The binder covers a largely helical surface of a flowering-plant (Magnoliopsida) LYR motif containing domain-containing protein, where hydrophobic side chains lie among charged ones next to the target's C-terminal tail. The binder is a nanobody. All structures here are computer models, and the effects on binding are predicted from them, not measured.

Target sequence: MAKGSGLIWATAEDLARNRPVVLSLYRQILRALNSPELPLGHAARLAKKAECRAIFIFGAEERSLHNIRDLVEAARHTLGLLNRGRLP

Starting binder sequence: QVQLVETGGGLVQPGGSLRLSCTASGFLFRIYAMNWVRQAPGKGLEWLSGISSFTGSTYYADSVKGRFTISRDNAKNTLYLQMNSLQPDDTAVYFCAKENNLLLLLVPDLDGDYYWGQGTQVTVSS

The predicted pose of the binder on its target:
Amino acid sequence: MAKGSGLIWATAEDLARNRPVVLSLYRQILRALNSPELPLGHAARLAKKAECRAIFIFGAEERSLHNIRDLVEAARHTLGLLNRGRLP
Amino acid sequence: QVQLVETGGGLVQPGGSLRLSCTASGFLFRIYAMNWVRQAPGKGLEWLSGISSFTGSTYYADSVKGRFTISRDNAKNTLYLQMNSLQPDDTAVYFCAKENNLLLLLVPDLDGDYYWGQGTQVTVSS
């Protein structure tokens, strides 16, 4: 069972340190979705960008350090797959 | 700890229907794309269907398109597979699967890092 355990909450310093990392990953994923090497039509690219925005908006409200770390790790993994030309 | 528990399998006659459920815990279910895969006796894993986290976009392998429907209930942390028009070739163990990526990848790397449960047996026989 994974509840956000309340004992490990992000501090204001944690959030400030994390913000440039999250913004960088977000921008890189959006750029990777625009790559002409991906076999995606225009509508599919827009849909995946919209999905990406929704995920990062939802994640920006997260304050559990464990959940924040999981989100960042998942974003890095996603970017790695997109950069290798692995497509949904 | 990530847990995925598949239920709803059983024995059905050809042409029959089943609805599989997968209950998830140990991660933020809502943000992850989810998938169904199956393994027939003596065969490798076959990807069947995927569903995105927020937009609800669905994708299907040609072998099941039109017969199977994937859906999710984020409030219940549950993934579903409605299987209609079942045939003997659909006999397999069915797994729900979580990838470590945020966006749905239509042809997931089945050799990659996945979390899945014990599976649920579906047997289609006259």

At the start, the binder's CDR1 lies against target Phe58, Asn67, Leu71 and Ala74, while CDR2 gathers around target Glu51. The leucine-rich CDR3 stretches from target Lys48 across Thr78 to Pro88.

The first mutant carries T55S in CDR2, and its predicted hold on the target is neither tighter nor looser. Serine keeps both hydrogen bonds to target Glu51 but gives up threonine's packing against it, so the methyl group seems dispensable. The starting design stays.

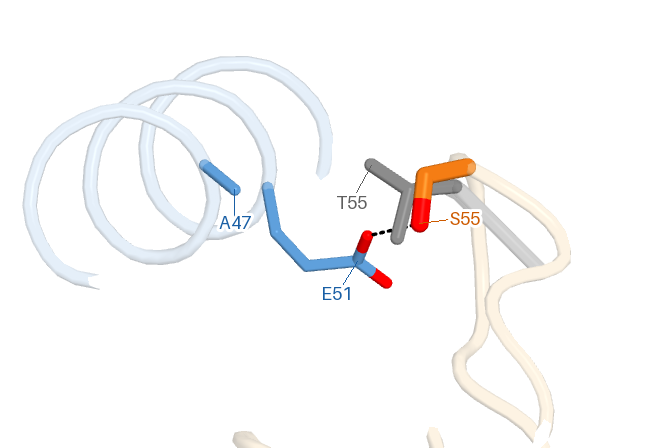
T55S beside target Ala47 and Glu51, with the old side chain gray, the new one orange and target residues blue. These views use one predicted model apiece and draw its polar contacts as dashes; the description keeps to bonds found in a majority of the models.

The affinity of N101S+L104Y is estimated to be close to that of the start, and neither mutation is kept. Ser101 trades packing against target Thr78 and Leu81 for a hydrogen bond to Thr78. Binder residue 104 bonds to target Lys48 through its backbone, which tyrosine also does. Binder Phe54 and Thr55 lose hydrogen bonds to target Glu51 with no evident net cost.

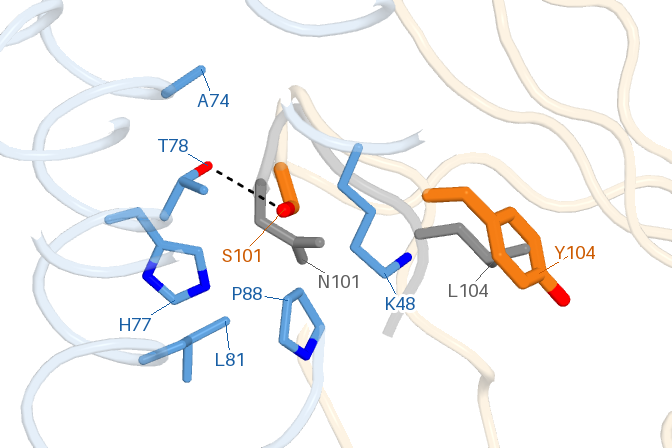
N101S+L104Y with target Lys48, His77, Thr78 and Leu81.

Consider I31L+S53G, which is predicted to worsen binding and is dropped. Binder Ile31 had rested against target Phe58 and Leu71, and Ser53 had hydrogen-bonded to target Glu51. The mutant cannot be placed reliably, so either the altered branching or the missing hydroxyl could be responsible.

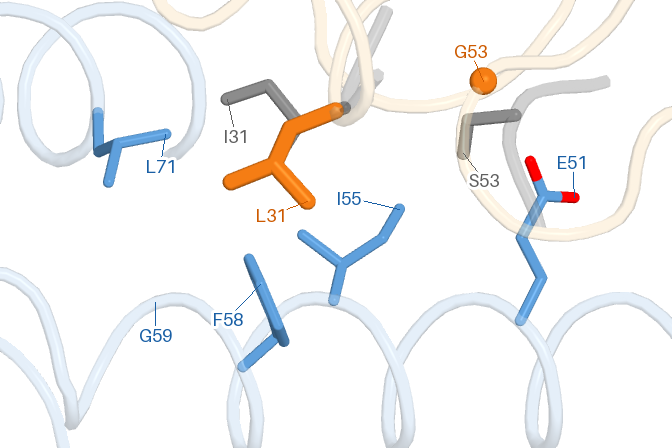
I31L+S53G with target Glu51, Ile55, Phe58 and Leu71.

With N101H in CDR3, modelled binding is enhanced. Histidine keeps asparagine's contacts with target Thr78 and Leu81 and adds His77, probably because a flat ring covers more of this helix than a small amide does. This becomes the best design so far.

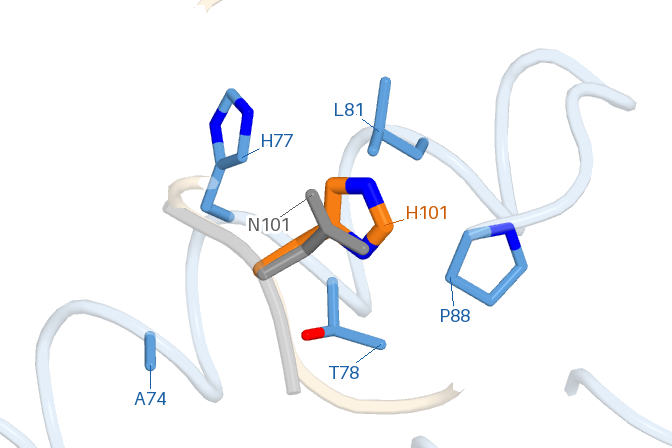
N101H with target His77, Thr78 and Leu81.

Swapping in L105Q is expected to make a much weaker binder, so leucine stays. Leu105 lies against target Leu87, whereas glutamine moves to Pro88, and binder Leu106 loses Leu87 too. Reduced hydrophobic cover of the target's tail may explain the drop in this background.

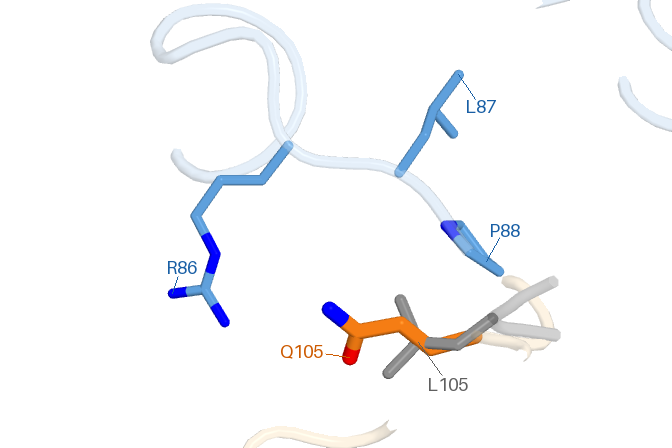
L105Q with target Arg86, Leu87 and Pro88.

The mutation F27R makes the computed hold far looser and is set aside. Binder Phe27 only grazes target His66 and Asp70, and arginine only grazes target Leu7. Elsewhere, binder Ile31 leaves target Ile55 and CDR2 loses backbone bonds to target Glu51, suggesting that the phenylalanine acts indirectly by shaping CDR1.

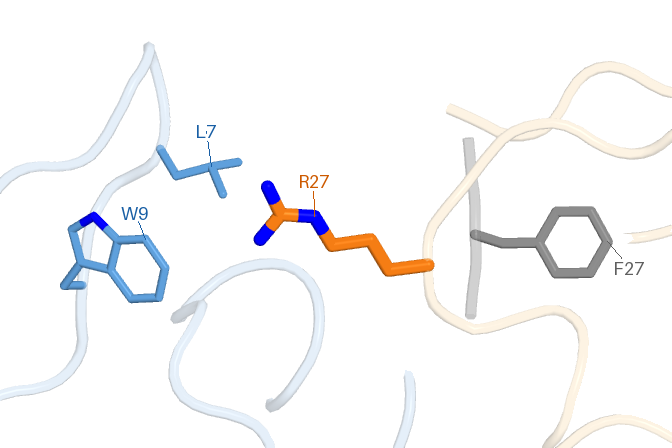
F27R near target Leu7 and Trp9, with the old binder laid onto the new pose.

For Y32R+L103I, estimated affinity is far below that of the best design so far. Binder Tyr32 had hydrogen-bonded to target Asp70 and leaned on Ala74, while binder Leu103 had fitted against target Glu51 and Cys52. No dependable pose emerges to show which mutation does the harm, and both are discarded.

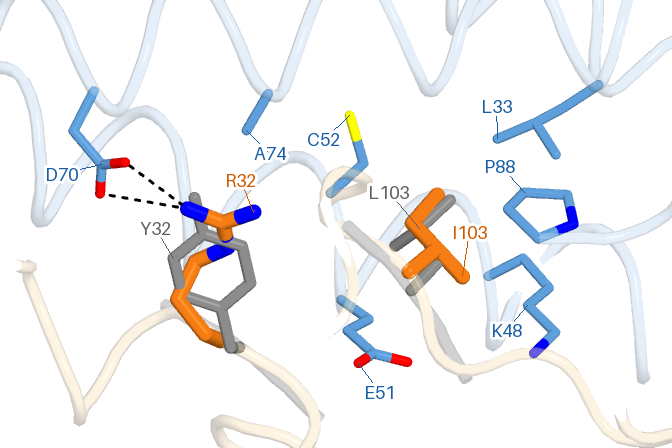
Y32R+L103I with target Glu51, Cys52, Asp70 and Ala74.

Take E99S, which improves predicted binding and is carried forward. Neither side chain makes a lasting contact with the target, and binder Leu106 even loses touch with target Leu87, so the contacts do not explain the gain. A small neutral residue may simply suit the base of CDR3 better.

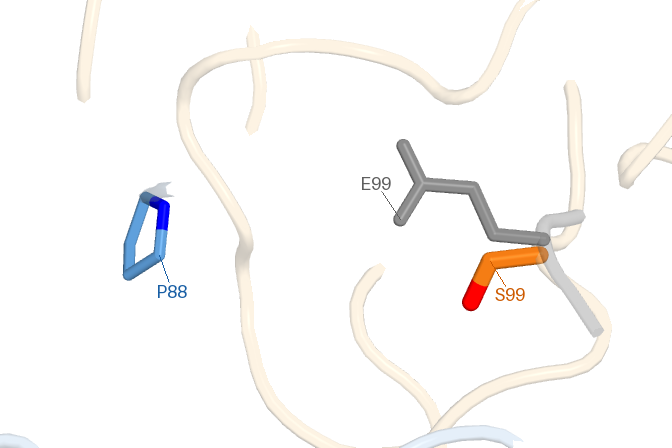
E99S with target Pro88.

Here N100V+L103H is examined, and modelled binding is greatly diminished. Val100 only brushes target His77, where asparagine had packed. His103 abandons leucine's contacts with target Leu33, Glu51, Cys52 and Thr78, and binder Thr55 leaves Glu51. New CDR3 contacts with target Cys52 and Pro88 apparently cannot compensate, and the pair is dropped.

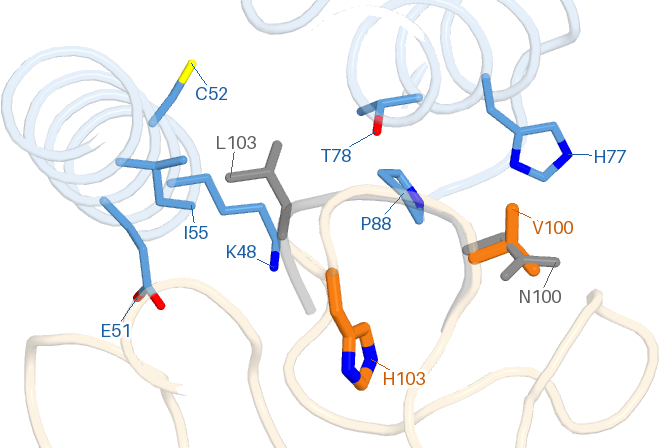
N100V+L103H with target Glu51, Cys52, His77 and Thr78.

Introducing F54P is expected to weaken the binder severely, so phenylalanine remains. Proline still touches target Ala54, Ile55 and Phe58, but it has no backbone NH, and the backbone bonds from binder residues 53 and 54 to target Glu51 disappear. Binder Ile31 also leaves target Ile55 and Phe58, so the damage probably extends beyond hydrogen bonding.

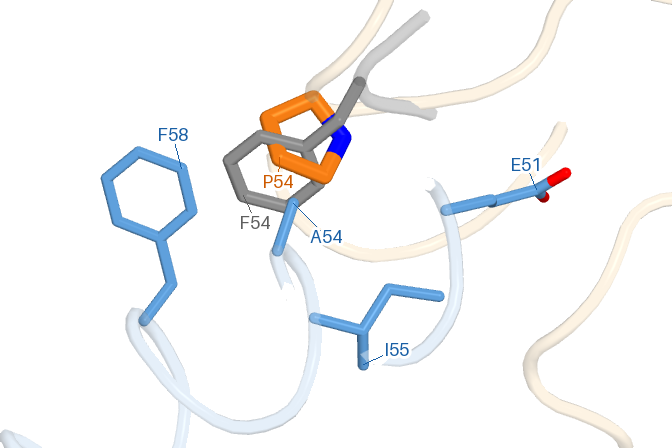
F54P with target Glu51, Ala54, Ile55 and Phe58.

The double mutation H101F+L105Q gives a tighter predicted hold and becomes the best design so far. Phe101 keeps histidine's contacts with target His77, Thr78 and Leu81 and also reaches Pro88. Gln105 exchanges packing on target Leu81 and Leu87 for a hydrogen bond to the Leu87 backbone and contact with Pro88. Since L105Q alone fared badly in an earlier background, phenylalanine may either outweigh its cost or help it settle against the tail.

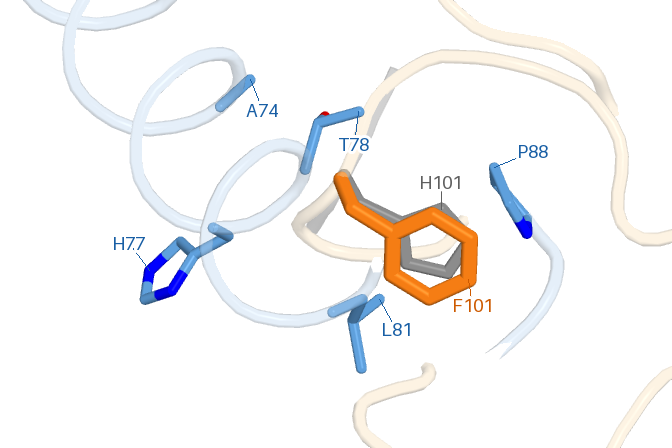
H101F with target His77, Thr78, Leu81 and Pro88.

The G26L mutant's affinity is estimated to be about that of the best design so far, and glycine is retained. Either residue merely skims target His66, so the larger side chain seems to find little to bury. A salt bridge appears between binder Asp111 and target Arg86 without clear benefit.

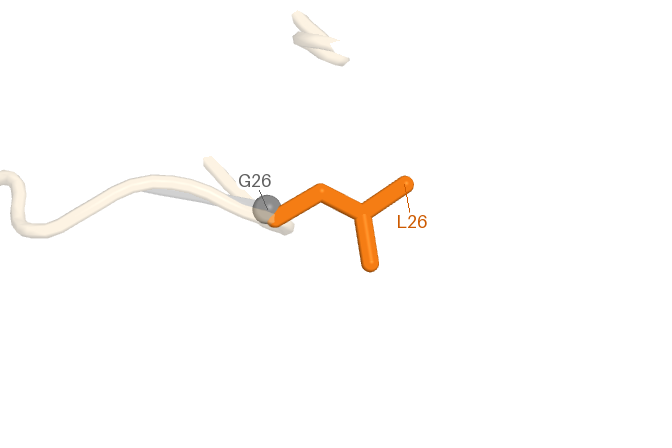
G26L, with no target residue close enough to be drawn.

Consider F101M, which sharply worsens computed binding and is not kept. Methionine still meets target Thr78, Leu81 and Pro88 but misses His77, and binder Leu28 loses its backbone bond to target Asp70. Histidine and phenylalanine both reach target His77, which suggests that a ring matters here beyond hydrophobicity alone.

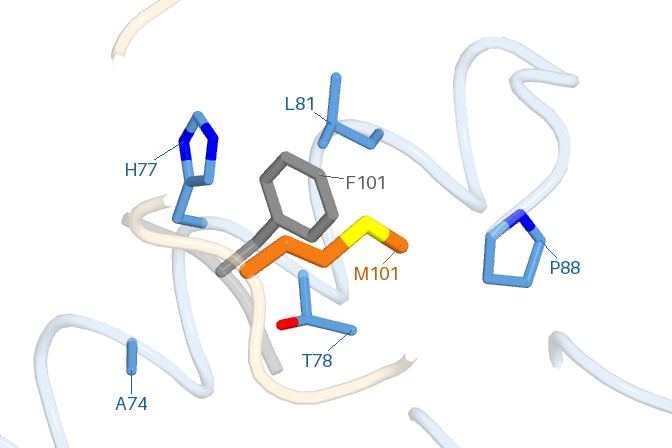
F101M with target His77, Thr78, Leu81 and Pro88.

With S53R+G112T, predicted binding is strongly diminished, and the pair is rejected. Binder Ser53 had bonded to target Glu51, while binder Gly112 had no stable target contact. Arginine might be too bulky for the serine's place despite its complementary charge, but the mutant's pose is uncertain and the lost glycine could matter too.

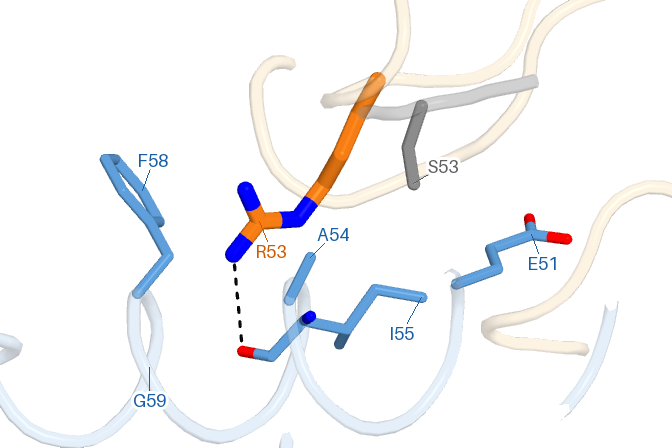
S53R with target Glu51, Ala54, Ile55 and Phe58.

Swapping in R30K+L106D is expected to leave a far weaker binder, so neither is adopted. Asp106 turns a packing contact with target Lys48 into a salt bridge. However, Lys30 hardly reaches target Phe58, where arginine had rested, and binder Leu28 and Ile31 lose that ring as well. The new charge pair seems a poor trade for the lost packing.

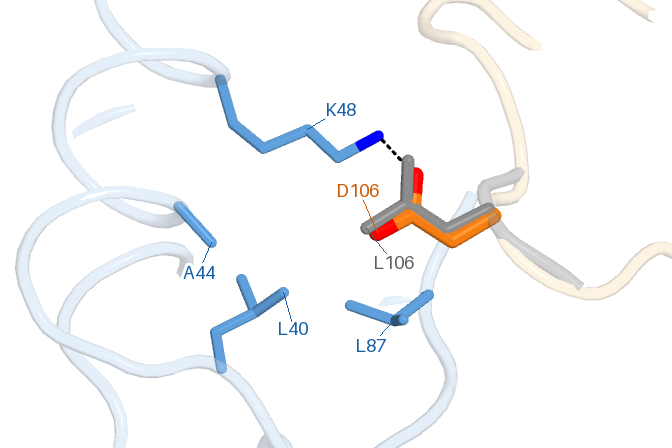
L106D with target Leu40, Ala44, Lys48 and Leu87.

The mutation L28N loosens the modelled hold greatly and is dropped. Leucine lies against target Phe58 and Asn67 and bonds through its backbone to Asp70, whereas asparagine keeps only a faint touch on Asn67. Binder Ile31 and Tyr32 lose contacts too, as if the hydrophobic leucine anchors the loop.

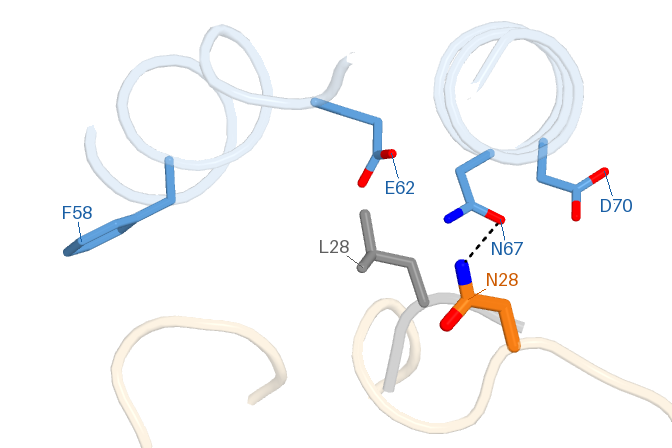
L28N with target Phe58, Glu62, Asn67 and Asp70.

The estimated affinity of F27A is much lower than that of the best design so far, which stands. Like phenylalanine, alanine scarcely meets the target, yet binder Leu28 loses target Phe58 and Asp70, and binder Ile31 loses target Ile55. New CDR3 hydrogen bonds to target His77 do not rescue it. As with arginine, the result points to Phe27 supporting CDR1.

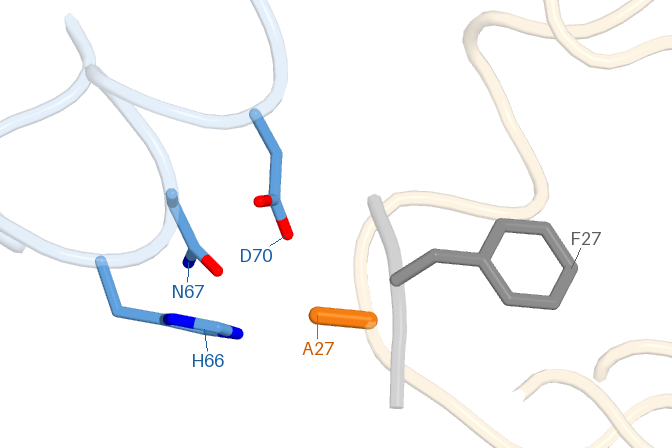
F27A with target His66, Asn67 and Asp70.

Take Y32S, which is predicted to worsen binding greatly and is discarded. Serine retains a hydroxyl but appears too short to reproduce tyrosine's hydrogen bond to target Asp70 or its packing on Asp70 and Ala74. Binder Leu28 and Ser53 also lose backbone bonds to the target.

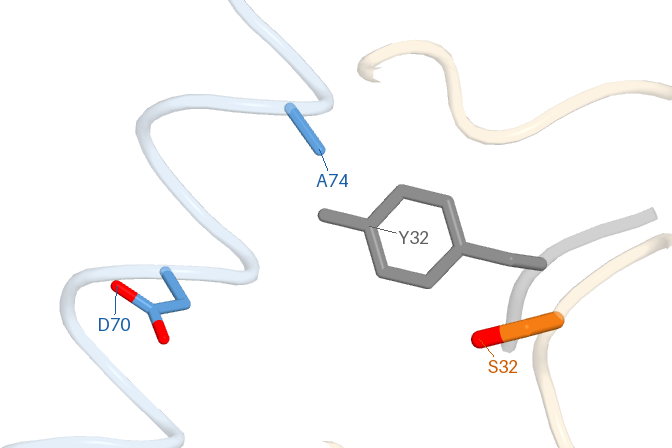
Y32S with target Asp70 and Ala74.

Here N100H is examined, and computed binding is much diminished, so asparagine stays. Histidine keeps target His77 and adds Leu81, but the binder shifts: its Phe101 reaches target Ile55 and Phe56, while its Leu28 and Tyr32 lose their bonds to target Asp70. The larger residue seems to gain local contact at the expense of CDR1.

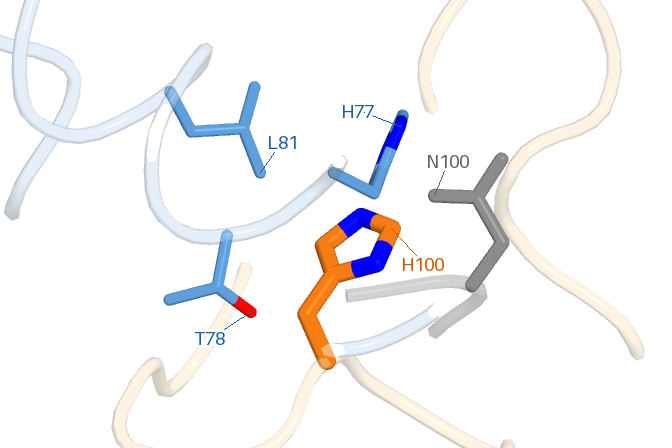
N100H near target His77, Thr78 and Leu81, with the old binder laid onto the new pose.

The best design overall carries E99S+N101F+L105Q. It is predicted to bind far better than the start, and its interface is modelled with confidence.

Final binder sequence: QVQLVETGGGLVQPGGSLRLSCTASGFLFRIYAMNWVRQAPGKGLEWLSGISSFTGSTYYADSVKGRFTISRDNAKNTLYLQMNSLQPDDTAVYFCAKSNFLLLQLVPDLDGDYYWGQGTQVTVSS

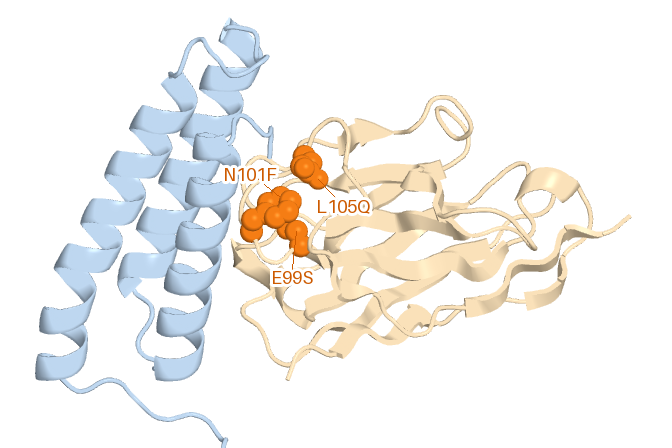
The final complex, with the target pale blue, the binder pale orange and side chains that differ from the start as orange spheres.

The predictions favor a binder that covers target Phe58 with Leu28, Arg30, Ile31 and Phe54, reaches target Asp70 with the long aromatic Tyr32, and keeps Phe27, apparently to support that loop. Facing target Glu51, they favor keeping the small hydrogen-bonding Ser53, while binder position 55 accepts serine or threonine.

In CDR3, they favor serine over glutamate at 99, a compact asparagine at 100, and an aromatic ring at 101 against target His77, Thr78 and Leu81. Binder Leu102, which is never varied, and Leu103 supply hydrophobic packing against the helices, and Asp109, also untested, pairs with target Arg86. Binder Gln105 is supported only alongside Phe101 and Ser99.

The changes to avoid in the binder are proline at 54, loss of the ring at 27, 32 or 101, asparagine at 28 and histidine at 100. In these models, a new salt bridge or an extra local contact does not pay when CDR1 also loses its grip on target Phe58 or Asp70.